# Designing a nanobody against UPF0235 protein DDW17_04230

The target is the bacterial UPF0235 protein DDW17_04230: MVKIALKVITNAKKREIKMEGSSLKIKLISSPGEGKANQELVNFLSSMFGVKKSEIKIIRGEKERKKLLSLPLDEEVFRRIIEKIQRLQ

The starting nanobody, numbered sequentially rather than by an antibody scheme, is: QVQLQESGGGLVQAGGSLRLSCAASGRTSSIAAMGWFRQAPGKEREFVATIWWSDGSTYYTDSVKGRFTISRDNAKNTVYLQMNSLKPDDTAVYYCAASSVIGFGEEPFEFEAYWGQGTQVTVSS

Backbone model:
Amino acid sequence: MVKIALKVITNAKKREIKMEGSSLKIKLISSPGEGKANQELVNFLSSMFGVKKSEIKIIRGEKERKKLLSLPLDEEVFRRIIEKIQRLQ
Amino acid sequence: QVQLQESGGGLVQAGGSLRLSCAASGRTSSIAAMGWFRQAPGKEREFVATIWWSDGSTYYTDSVKGRFTISRDNAKNTVYLQMNSLKPDDTAVYYCAASSVIGFGEEPFEFEAYWGQGTQVTVSS
Repeated sequence: MVKIALKVITNAKKREIKMEGSSLKIKLISSPGEGKANQELVNFLSSMFGVKKSEIKIIRGEKERKKLLSLPLDEEVFRRIIEKIQRLQ
Repeated sequence: QVQLQESGGGLVQAGGSLRLSCAASGRTSSIAAMGWFRQAPGKEREFVATIWWSDGSTYYTDSVKGRFTISRDNAKNTVYLQMNSLKPDDTAVYYCAASSVIGFGEEPFEFEAYWGQGTQVTVSS
């Protein structure tokens, strides 16, 4: 399990994971609020990292852009996947 | 509880170098990341660099890339900031921070952070 601090951007034109400046941003298509963006976030991370949706937890920031998440991965595995995603874009 | 003690600040001429140290004590086993921030007079505190404690991965703000290097000594629970090619714009109070979570920039230190008292770096022209 790894705890990760990141930022979510809603109302994007497409879903993507991107380093912008010194920040990891998760861009989602959903509008903010009503849990839709959080459900899209969990679905997107499950797909991108190959982990079960039920094992992804939003620890803090459920209603905020800045979120603290728990993922069922080692730090090293998480880092490798992010690096791969950044190379493909 | 984590306590942080910075050292190594001072006065240096432009083009010079300084090495900052920050020693962590207390419940250091909870540290997942350490980092450096700086605050110039009249400005907001800004992120400088972070290092992941487990594997040594590093991330920097753009303005210091290629000039500053963050490193760690796990045995001493200490993080360093080697600052080369210093410019007057680098003048600031430099703060050490520690967090129980990882991230790629300032975000871990916005959620869960311990802070040092700061060390002054002054770069003269």

All structures, and all verdicts on whether binding rises, falls or holds steady, are computed rather than measured.

## Step 1

What is F to G at position 111 of the binder likely to do to binding?

It is likely to diminish it greatly. F111, in the CDR3 loop, lies against the target's strand residues A5, R60, K66, K67 and L68 and hydrogen-bonds to R60 through the backbone. With glycine, the complex cannot be modelled reliably. The ring probably anchors the loop by covering nonpolar surface, including the long stems of lysine and arginine. The starting design remains the parent sequence.

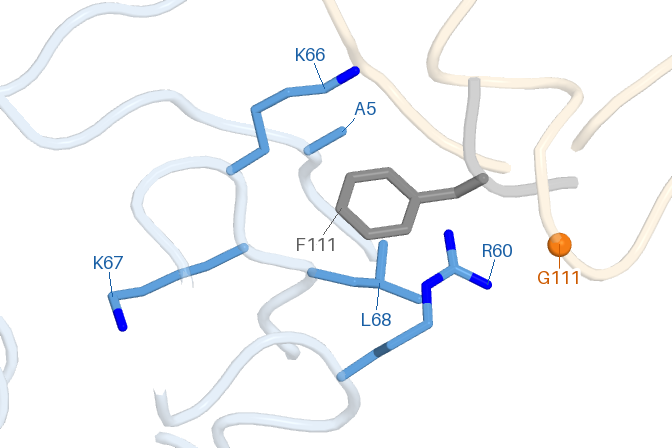
F to G at position 111 beside target A5, R60, K66, K67 and L68, with the old side chain gray, the new one orange and target residues blue. The close-ups each come from a single predicted structure, whose polar contacts are dashed; some don't hold up in repeat predictions, and the text doesn't count them.

## Step 2

Would a variant with D to N at position 55 and F to L at position 104 bind less well than the parent sequence?

Yes, it is predicted to bind less well. In CDR2, the neutral N55 still touches target R79 but lacks the salt bridge of D55. In CDR3, F104 reaches a hydrophobic patch of target M19, L24, F78 and I82, of which the smaller leucine keeps only M19. Either loss could explain the decline, and neither replacement is kept.

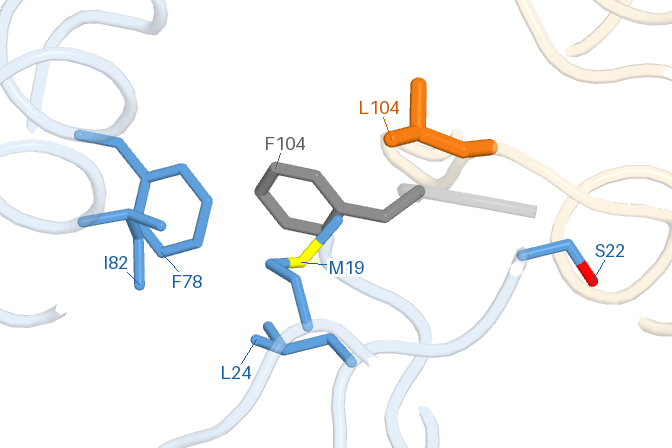
F to L at position 104, with target M19, S22, L24, F78 and I82.

## Step 3

Is it true that S to D at position 57 would impair recognition of the target?

No, predicted recognition stays steady. S57 in CDR2 only grazes target R79, and aspartate finds no lasting partner despite that nearby positive charge. Elsewhere, binder S100 gains a hydrogen bond to target K3, while contacts with target I82, S22 and K7 are trimmed. Position 57 seems peripheral, and serine stays.

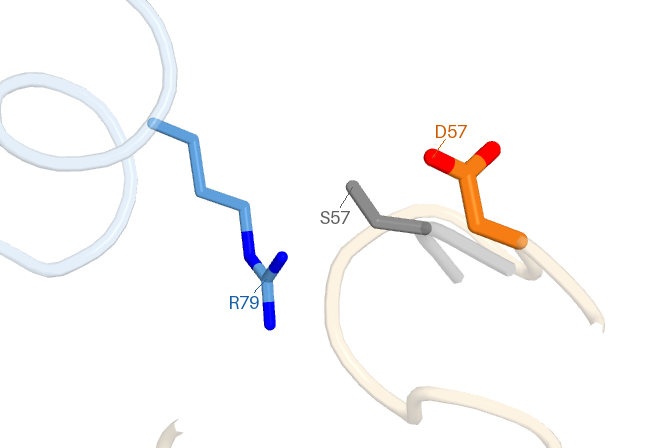
S to D at position 57, with target R79.

## Step 4

Are A to S at position 32 and Y to V at position 59 harmful or helpful to the complex?

Together they are predicted to be helpful. A32 in CDR1 hardly meets target E75, whereas the serine hydroxyl hydrogen-bonds to it. In CDR2, Y59 only brushes target R79, while valine settles against the target's loop at S22. The gain, which cannot be assigned to either replacement alone, comes even though binder F104 loses target F78 and I82 and binder P108 eases away from target A5. Both replacements enter the parent sequence.

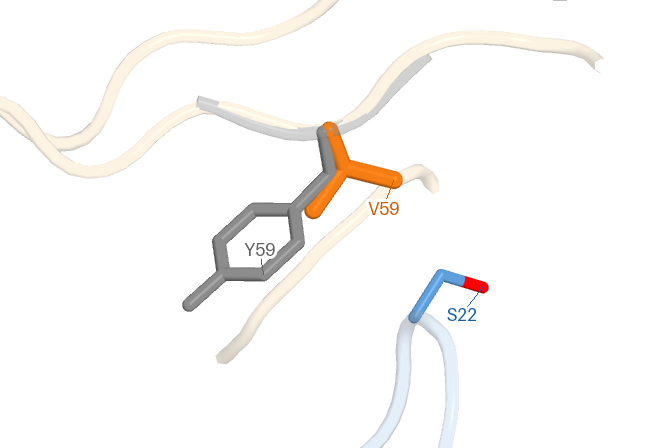
Y to V at position 59 beside target S22, with the old binder laid onto the new pose.

## Step 5

Is a variant with W to R at position 52 and S to T at position 57 affinity-enhancing, affinity-reducing or neutral?

It is predicted to be neutral. W52 in CDR2 rests against target R79, and arginine, which carries the same charge as that residue, makes no persistent contact. Neither serine nor threonine at 57 engages the target. The tryptophan's contact therefore looks dispensable, but the parent sequence is unchanged.

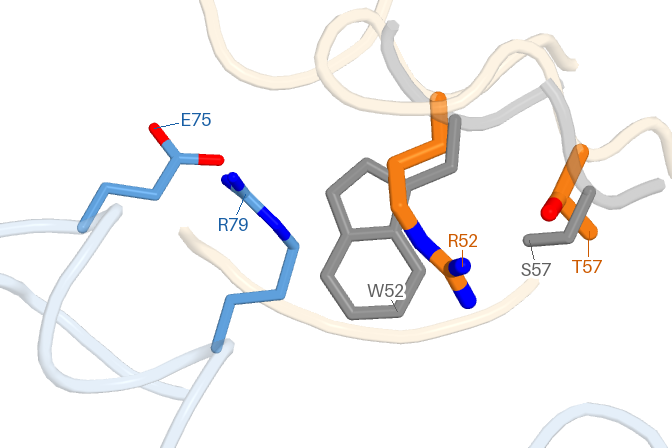
W to R at position 52 and S to T at position 57, with target E75 and R79.

## Step 6

What is P to A at position 108 likely to do to binding?

Likely nothing. P108 in CDR3 skims target A5, and alanine gives up even that. Proline also stiffens a backbone, but this stretch of loop apparently manages without the restraint. With nothing gained, proline stays.

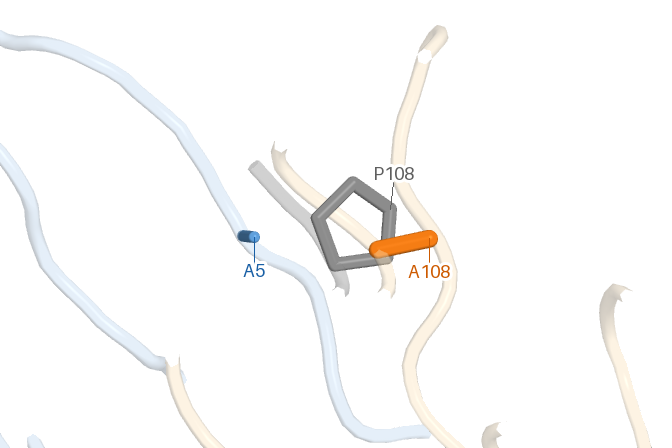
P to A at position 108, with target A5.

## Step 7

Would the variant with G to S at position 103 bind less well than the parent sequence?

Yes, weaker binding is expected. Both residues make only glancing contact with target A5, so the differences lie elsewhere. Binder S32 loses its hydrogen bond to target E75, and binder W52 and E107 no longer lean on target R79 and S23, respectively. Glycine may permit a CDR3 shape that serine disturbs, shifting the binder as a whole. It is retained.

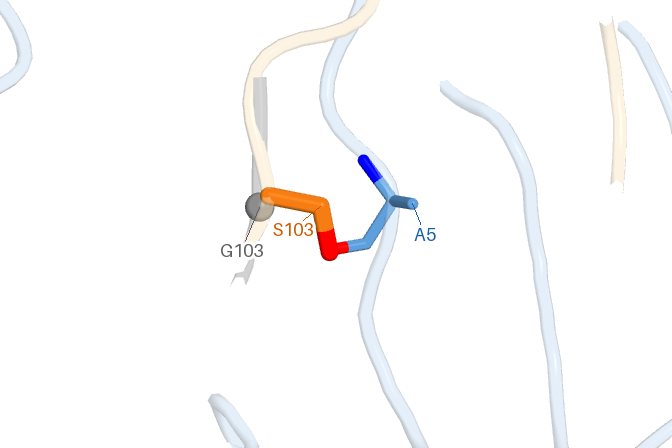
G to S at position 103, with target A5.

## Step 8

Is it true that I to W at position 102 with F to Y at position 111 would impair recognition?

It is true in the prediction. I102 in CDR3 nestles among target V2, I4, E75 and F78, while its backbone hydrogen-bonds to the backbone of the target strand at K3 and A5. Tryptophan keeps those bonds and trades V2 for target L24 and R79, as binder W52 loses R79. Y111 retains target A5, R60 and L68 but gives up K66, K67 and the backbone bond to R60. Added bulk at either site could be responsible, and both replacements are dropped.

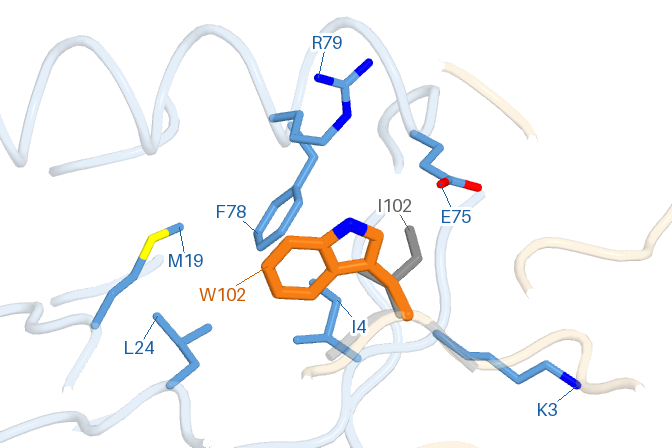
I to W at position 102, with target K3, I4, M19, L24, E75, F78 and R79.

## Step 9

Is F to E at position 111 harmful or helpful to the complex?

It is predicted to be very harmful, and no dependable binding arrangement emerges. Glutamate might seem a natural partner for target R60, K66 and K67, but the phenylalanine also covers target A5 and L68. As with glycine, the result suggests that this site needs a broad nonpolar face, for which an opposite charge is no substitute. F111 stays.

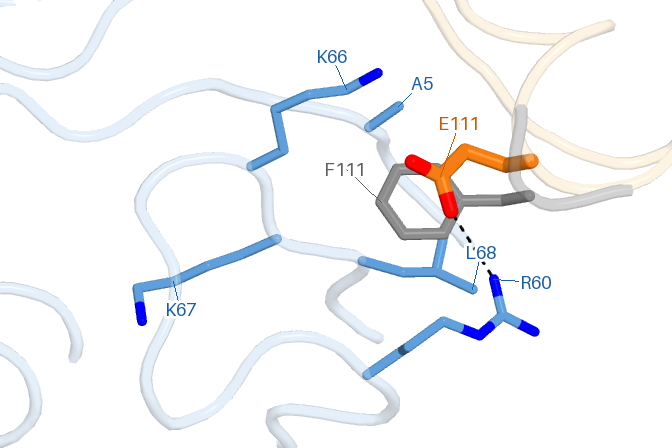
F to E at position 111, with target A5, R60, K66, K67 and L68.

## Step 10

How should G to A at position 105 be classed: affinity-enhancing, affinity-reducing or neutral?

The prediction classes it as affinity-reducing. Glycine and alanine alike sit at the fringe of target S22, but binder E107 stops resting against target S23. That small difference hardly explains the outcome, though even a methyl group may restrict this part of CDR3. The parent sequence keeps glycine.

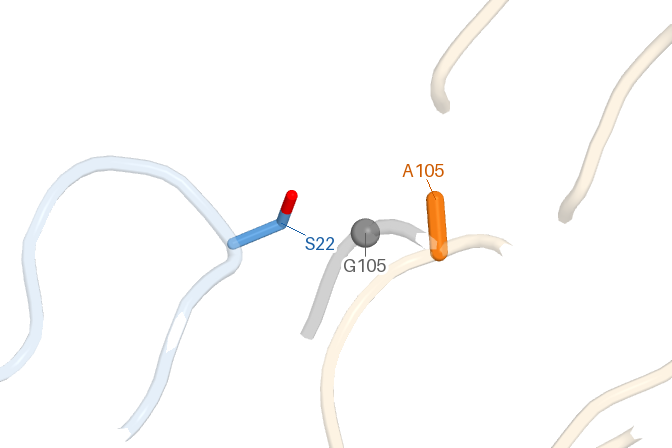
G to A at position 105, with target S22.

## Step 11

What are V to M at position 101 and F to W at position 111 likely to do to binding?

They are likely to diminish it severely. V101 in CDR3 fits against target K3, I4, A5 and L68, sharing the last two with F111. Once both are enlarged, the binder cannot be placed with any certainty. Crowding on this shared surface is plausible, although either replacement alone might be the cause. Neither is kept.

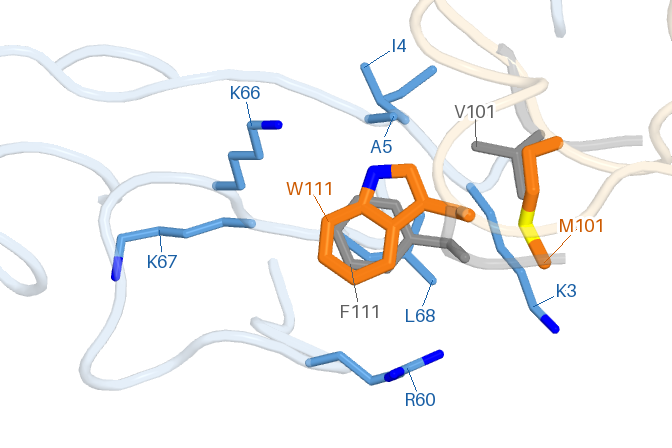
V to M at position 101 and F to W at position 111, with target K3, I4, A5, R60, K66, K67 and L68.

## Step 12

Would the variant with F to M at position 104 bind less well than the parent sequence?

Yes, it is modelled as the weaker binder. F104 lies against target M19 and L24, whereas methionine leaves both and touches target S22. Together with the leucine in step 2, this suggests that hydrophobicity alone is insufficient and that the patch suits a broad, rigid ring. F104 stays.

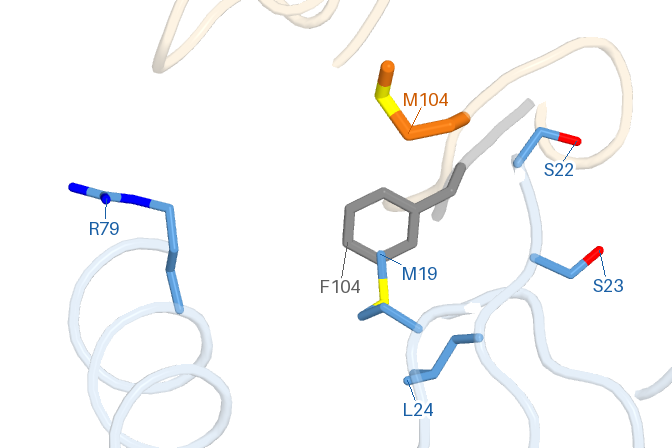
F to M at position 104, with target M19, S22, S23, L24 and R79.

## Step 13

Is it true that E to D at position 107 with F to R at position 111 would impair recognition?

Yes, predicted recognition is badly impaired. In the parent sequence, E107 of CDR3 forms a salt bridge with target K7 and touches target S23, but the variant yields no trustworthy complex to compare. Aspartate preserves the charge, while arginine removes the ring and brings positive charge toward target R60, K66 and K67. That makes R111 the likelier cause, though this step cannot separate them. The pair is discarded.

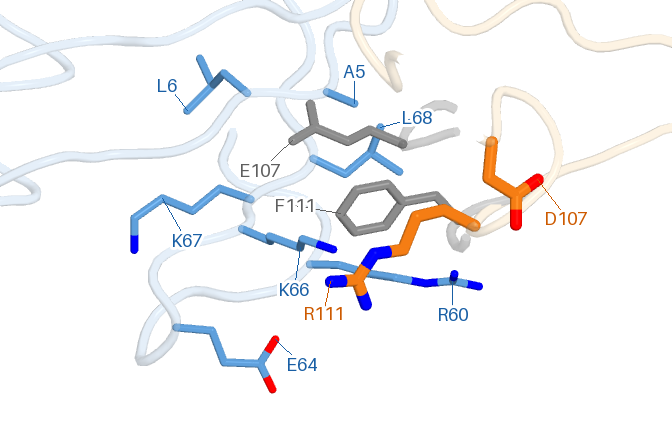
E to D at position 107 and F to R at position 111, with target A5, L6, R60, E64, K66, K67 and L68.

## Step 14

Are S to A at position 32 and I to Y at position 102 harmful or helpful to the complex?

They are predicted to be very harmful. Without a hydroxyl, A32 loses the hydrogen bond to target E75. Y102 keeps the backbone pairing with target K3 and A5 and still meets V2, I4 and E75, but not F78. The lost bond and an ill-fitting ring may both contribute, although these modest changes do not fully explain so large a drop. The parent sequence stands.

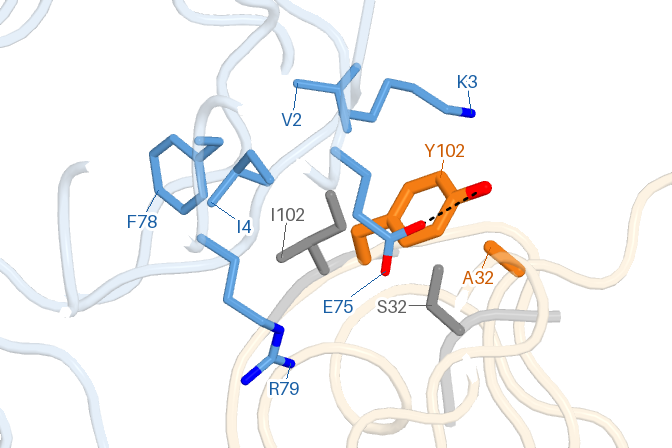
S to A at position 32 and I to Y at position 102, with target V2, K3, I4, E75, F78 and R79.

## Step 15

Is a variant with I to M at position 102 and G to N at position 105 affinity-enhancing, affinity-reducing or neutral?

It is predicted to be affinity-reducing. M102 keeps the contacts of isoleucine and adds target R79, while N105 hydrogen-bonds to the backbone of target S22. Binder D55 gains a salt bridge to target R79, and binder S100 a hydrogen bond to target K3. These gains leave the decline unexplained. As in step 10, however, binder E107 slips from target S23, hinting that replacing G105 distorts the loop. Neither replacement is adopted.

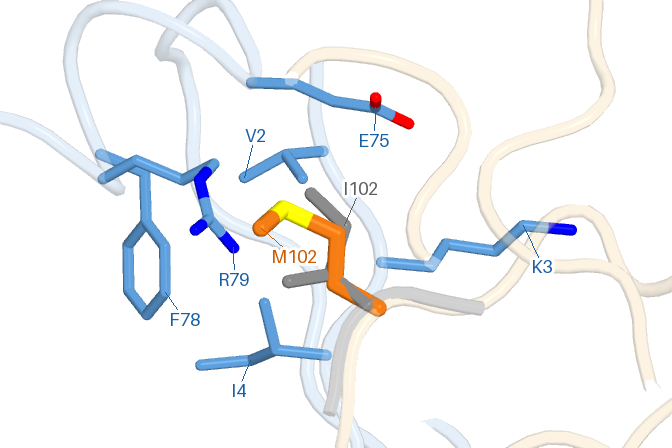
I to M at position 102, with target V2, K3, I4, E75, F78 and R79.

## Step 16

What are I to R at position 102 and F to Y at position 111 likely to do to binding?

They are likely to diminish it sharply, and the binder finds no credible position on the target. Arginine brings a long, charged chain to the site that isoleucine fills among target V2, I4 and F78, and tyrosine adds a hydroxyl to the ring beside target A5 and L68. Y111 still allowed a modelled complex in step 8, so R102 probably adds to the damage. Both are set aside.

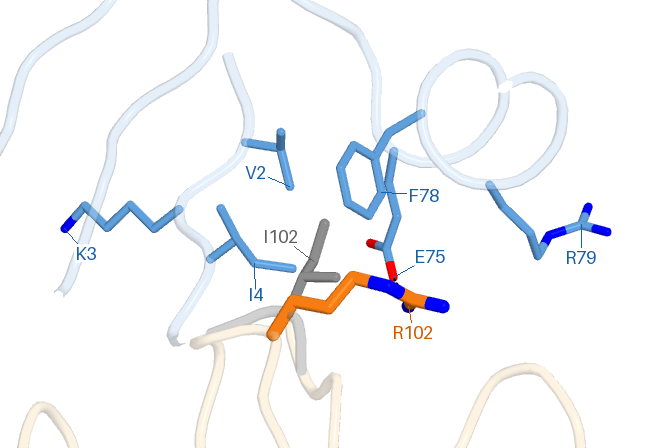
I to R at position 102, with target V2, K3, I4, E75, F78 and R79.

## Step 17

Would a variant with W to I at position 52 and I to A at position 102 bind less well than the parent sequence?

No, it is predicted to bind better. I52 holds the contact with target R79 using a smaller side chain. A102 gives up target V2 and F78 but keeps I4, E75 and the backbone bonds to K3 and A5. No new contact accounts for the gain, though less bulk at one or both sites may let the binder sit more comfortably against the target's helix. Both replacements join the parent sequence.

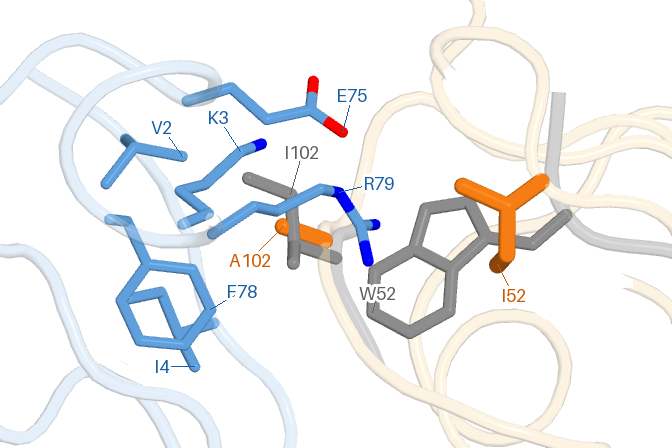
W to I at position 52 and I to A at position 102, with target V2, K3, I4, E75, F78 and R79.

## Step 18

Is it true that E to D at position 107, on its own, would impair recognition?

No, recognition is predicted to improve. Aspartate keeps the salt bridge to target K7 and the hydrogen bond to target S23, though it lies less closely against them, and binder F104 regains target I82. The shorter acid may draw CDR3 into a better fit. This also points to R111 as the problem in step 13, albeit in a different parent sequence. D107 is carried forward.

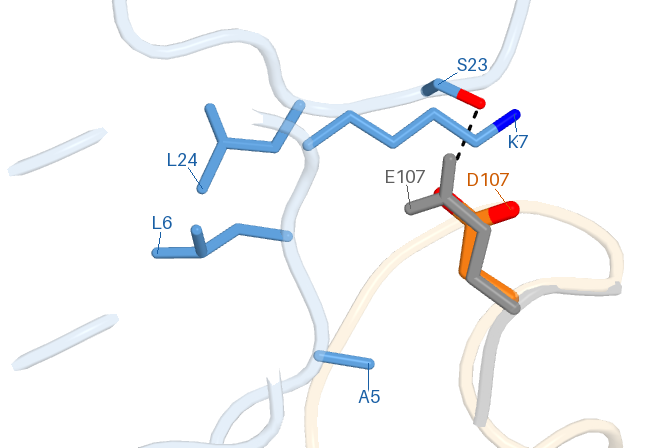
E to D at position 107, with target A5, L6, K7, S23 and L24.

## Step 19

Are S to T at position 57 and A to I at position 102 harmful or helpful to the complex?

Neither, as they are predicted to be roughly neutral. Position 57 again stays clear of the target. Isoleucine adds contact with target V2, I4 and F78, and the backbone bonds to K3 and A5 persist. The extra contact brings no evident benefit, which suggests that the backbone pairing matters more and that I52 may have driven the gain in step 17. The parent sequence is unchanged.

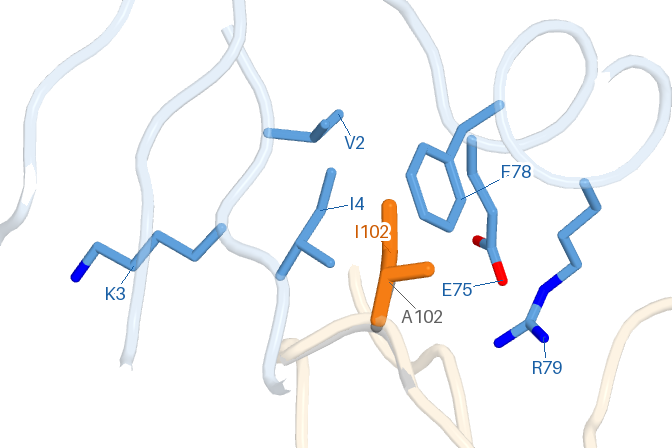
A to I at position 102, with target V2, K3, I4, E75, F78 and R79.

## What does this target want from a binder?

The best design is the one from step 18, which is predicted to bind far better than the start through a confidently modelled interface. It carries A to S at position 32, W to I at position 52, Y to V at position 59, I to A at position 102 and E to D at position 107.

Its sequence is: QVQLQESGGGLVQAGGSLRLSCAASGRTSSISAMGWFRQAPGKEREFVATIIWSDGSTVYTDSVKGRFTISRDNAKNTVYLQMNSLKPDDTAVYYCAASSVAGFGEDPFEFEAYWGQGTQVTVSS

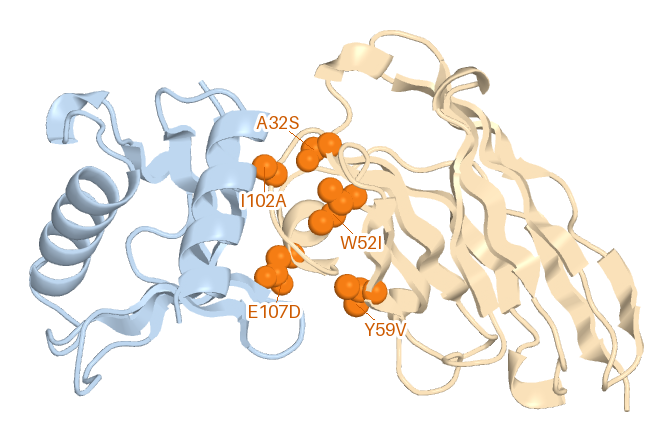
The whole final complex, with the target pale blue, the binder pale orange and the side chains that differ from the start as orange spheres.

The predictions favor an interface carried mainly by CDR3. They favor phenylalanine at 111, over target A5, R60, K66, K67 and L68, and at 104, against target M19, L24 and I82. Position 102 pairs its backbone with the target strand at K3 and A5 and accepts alanine or isoleucine, next to a compact valine at 101. Glycine is preferred at 103 and 105, which in the final model make backbone hydrogen bonds to target R79 and S22, respectively.

Around this core, the predictions favor a short acid at 107 for target K7, while binder E110 and E112 form salt bridges with target K66 and K3. The best design also has serine at 32, hydrogen-bonding to target E75 and R79, and modest branched side chains at 52 and 59 against target R79 and S22, though each arrived as part of a pair. Positions 57 and 108 tolerate the replacements tried.

The predictions argue against removing either phenylalanine ring, placing a charge at 111, or adding side chains at 103 and 105. Variants with long or bulky residues at 101 or 102 also fare worse, though always alongside another replacement. Extra contacts alone do not make a design better here, and the predicted gains come with side chains that are mostly smaller than those they replace.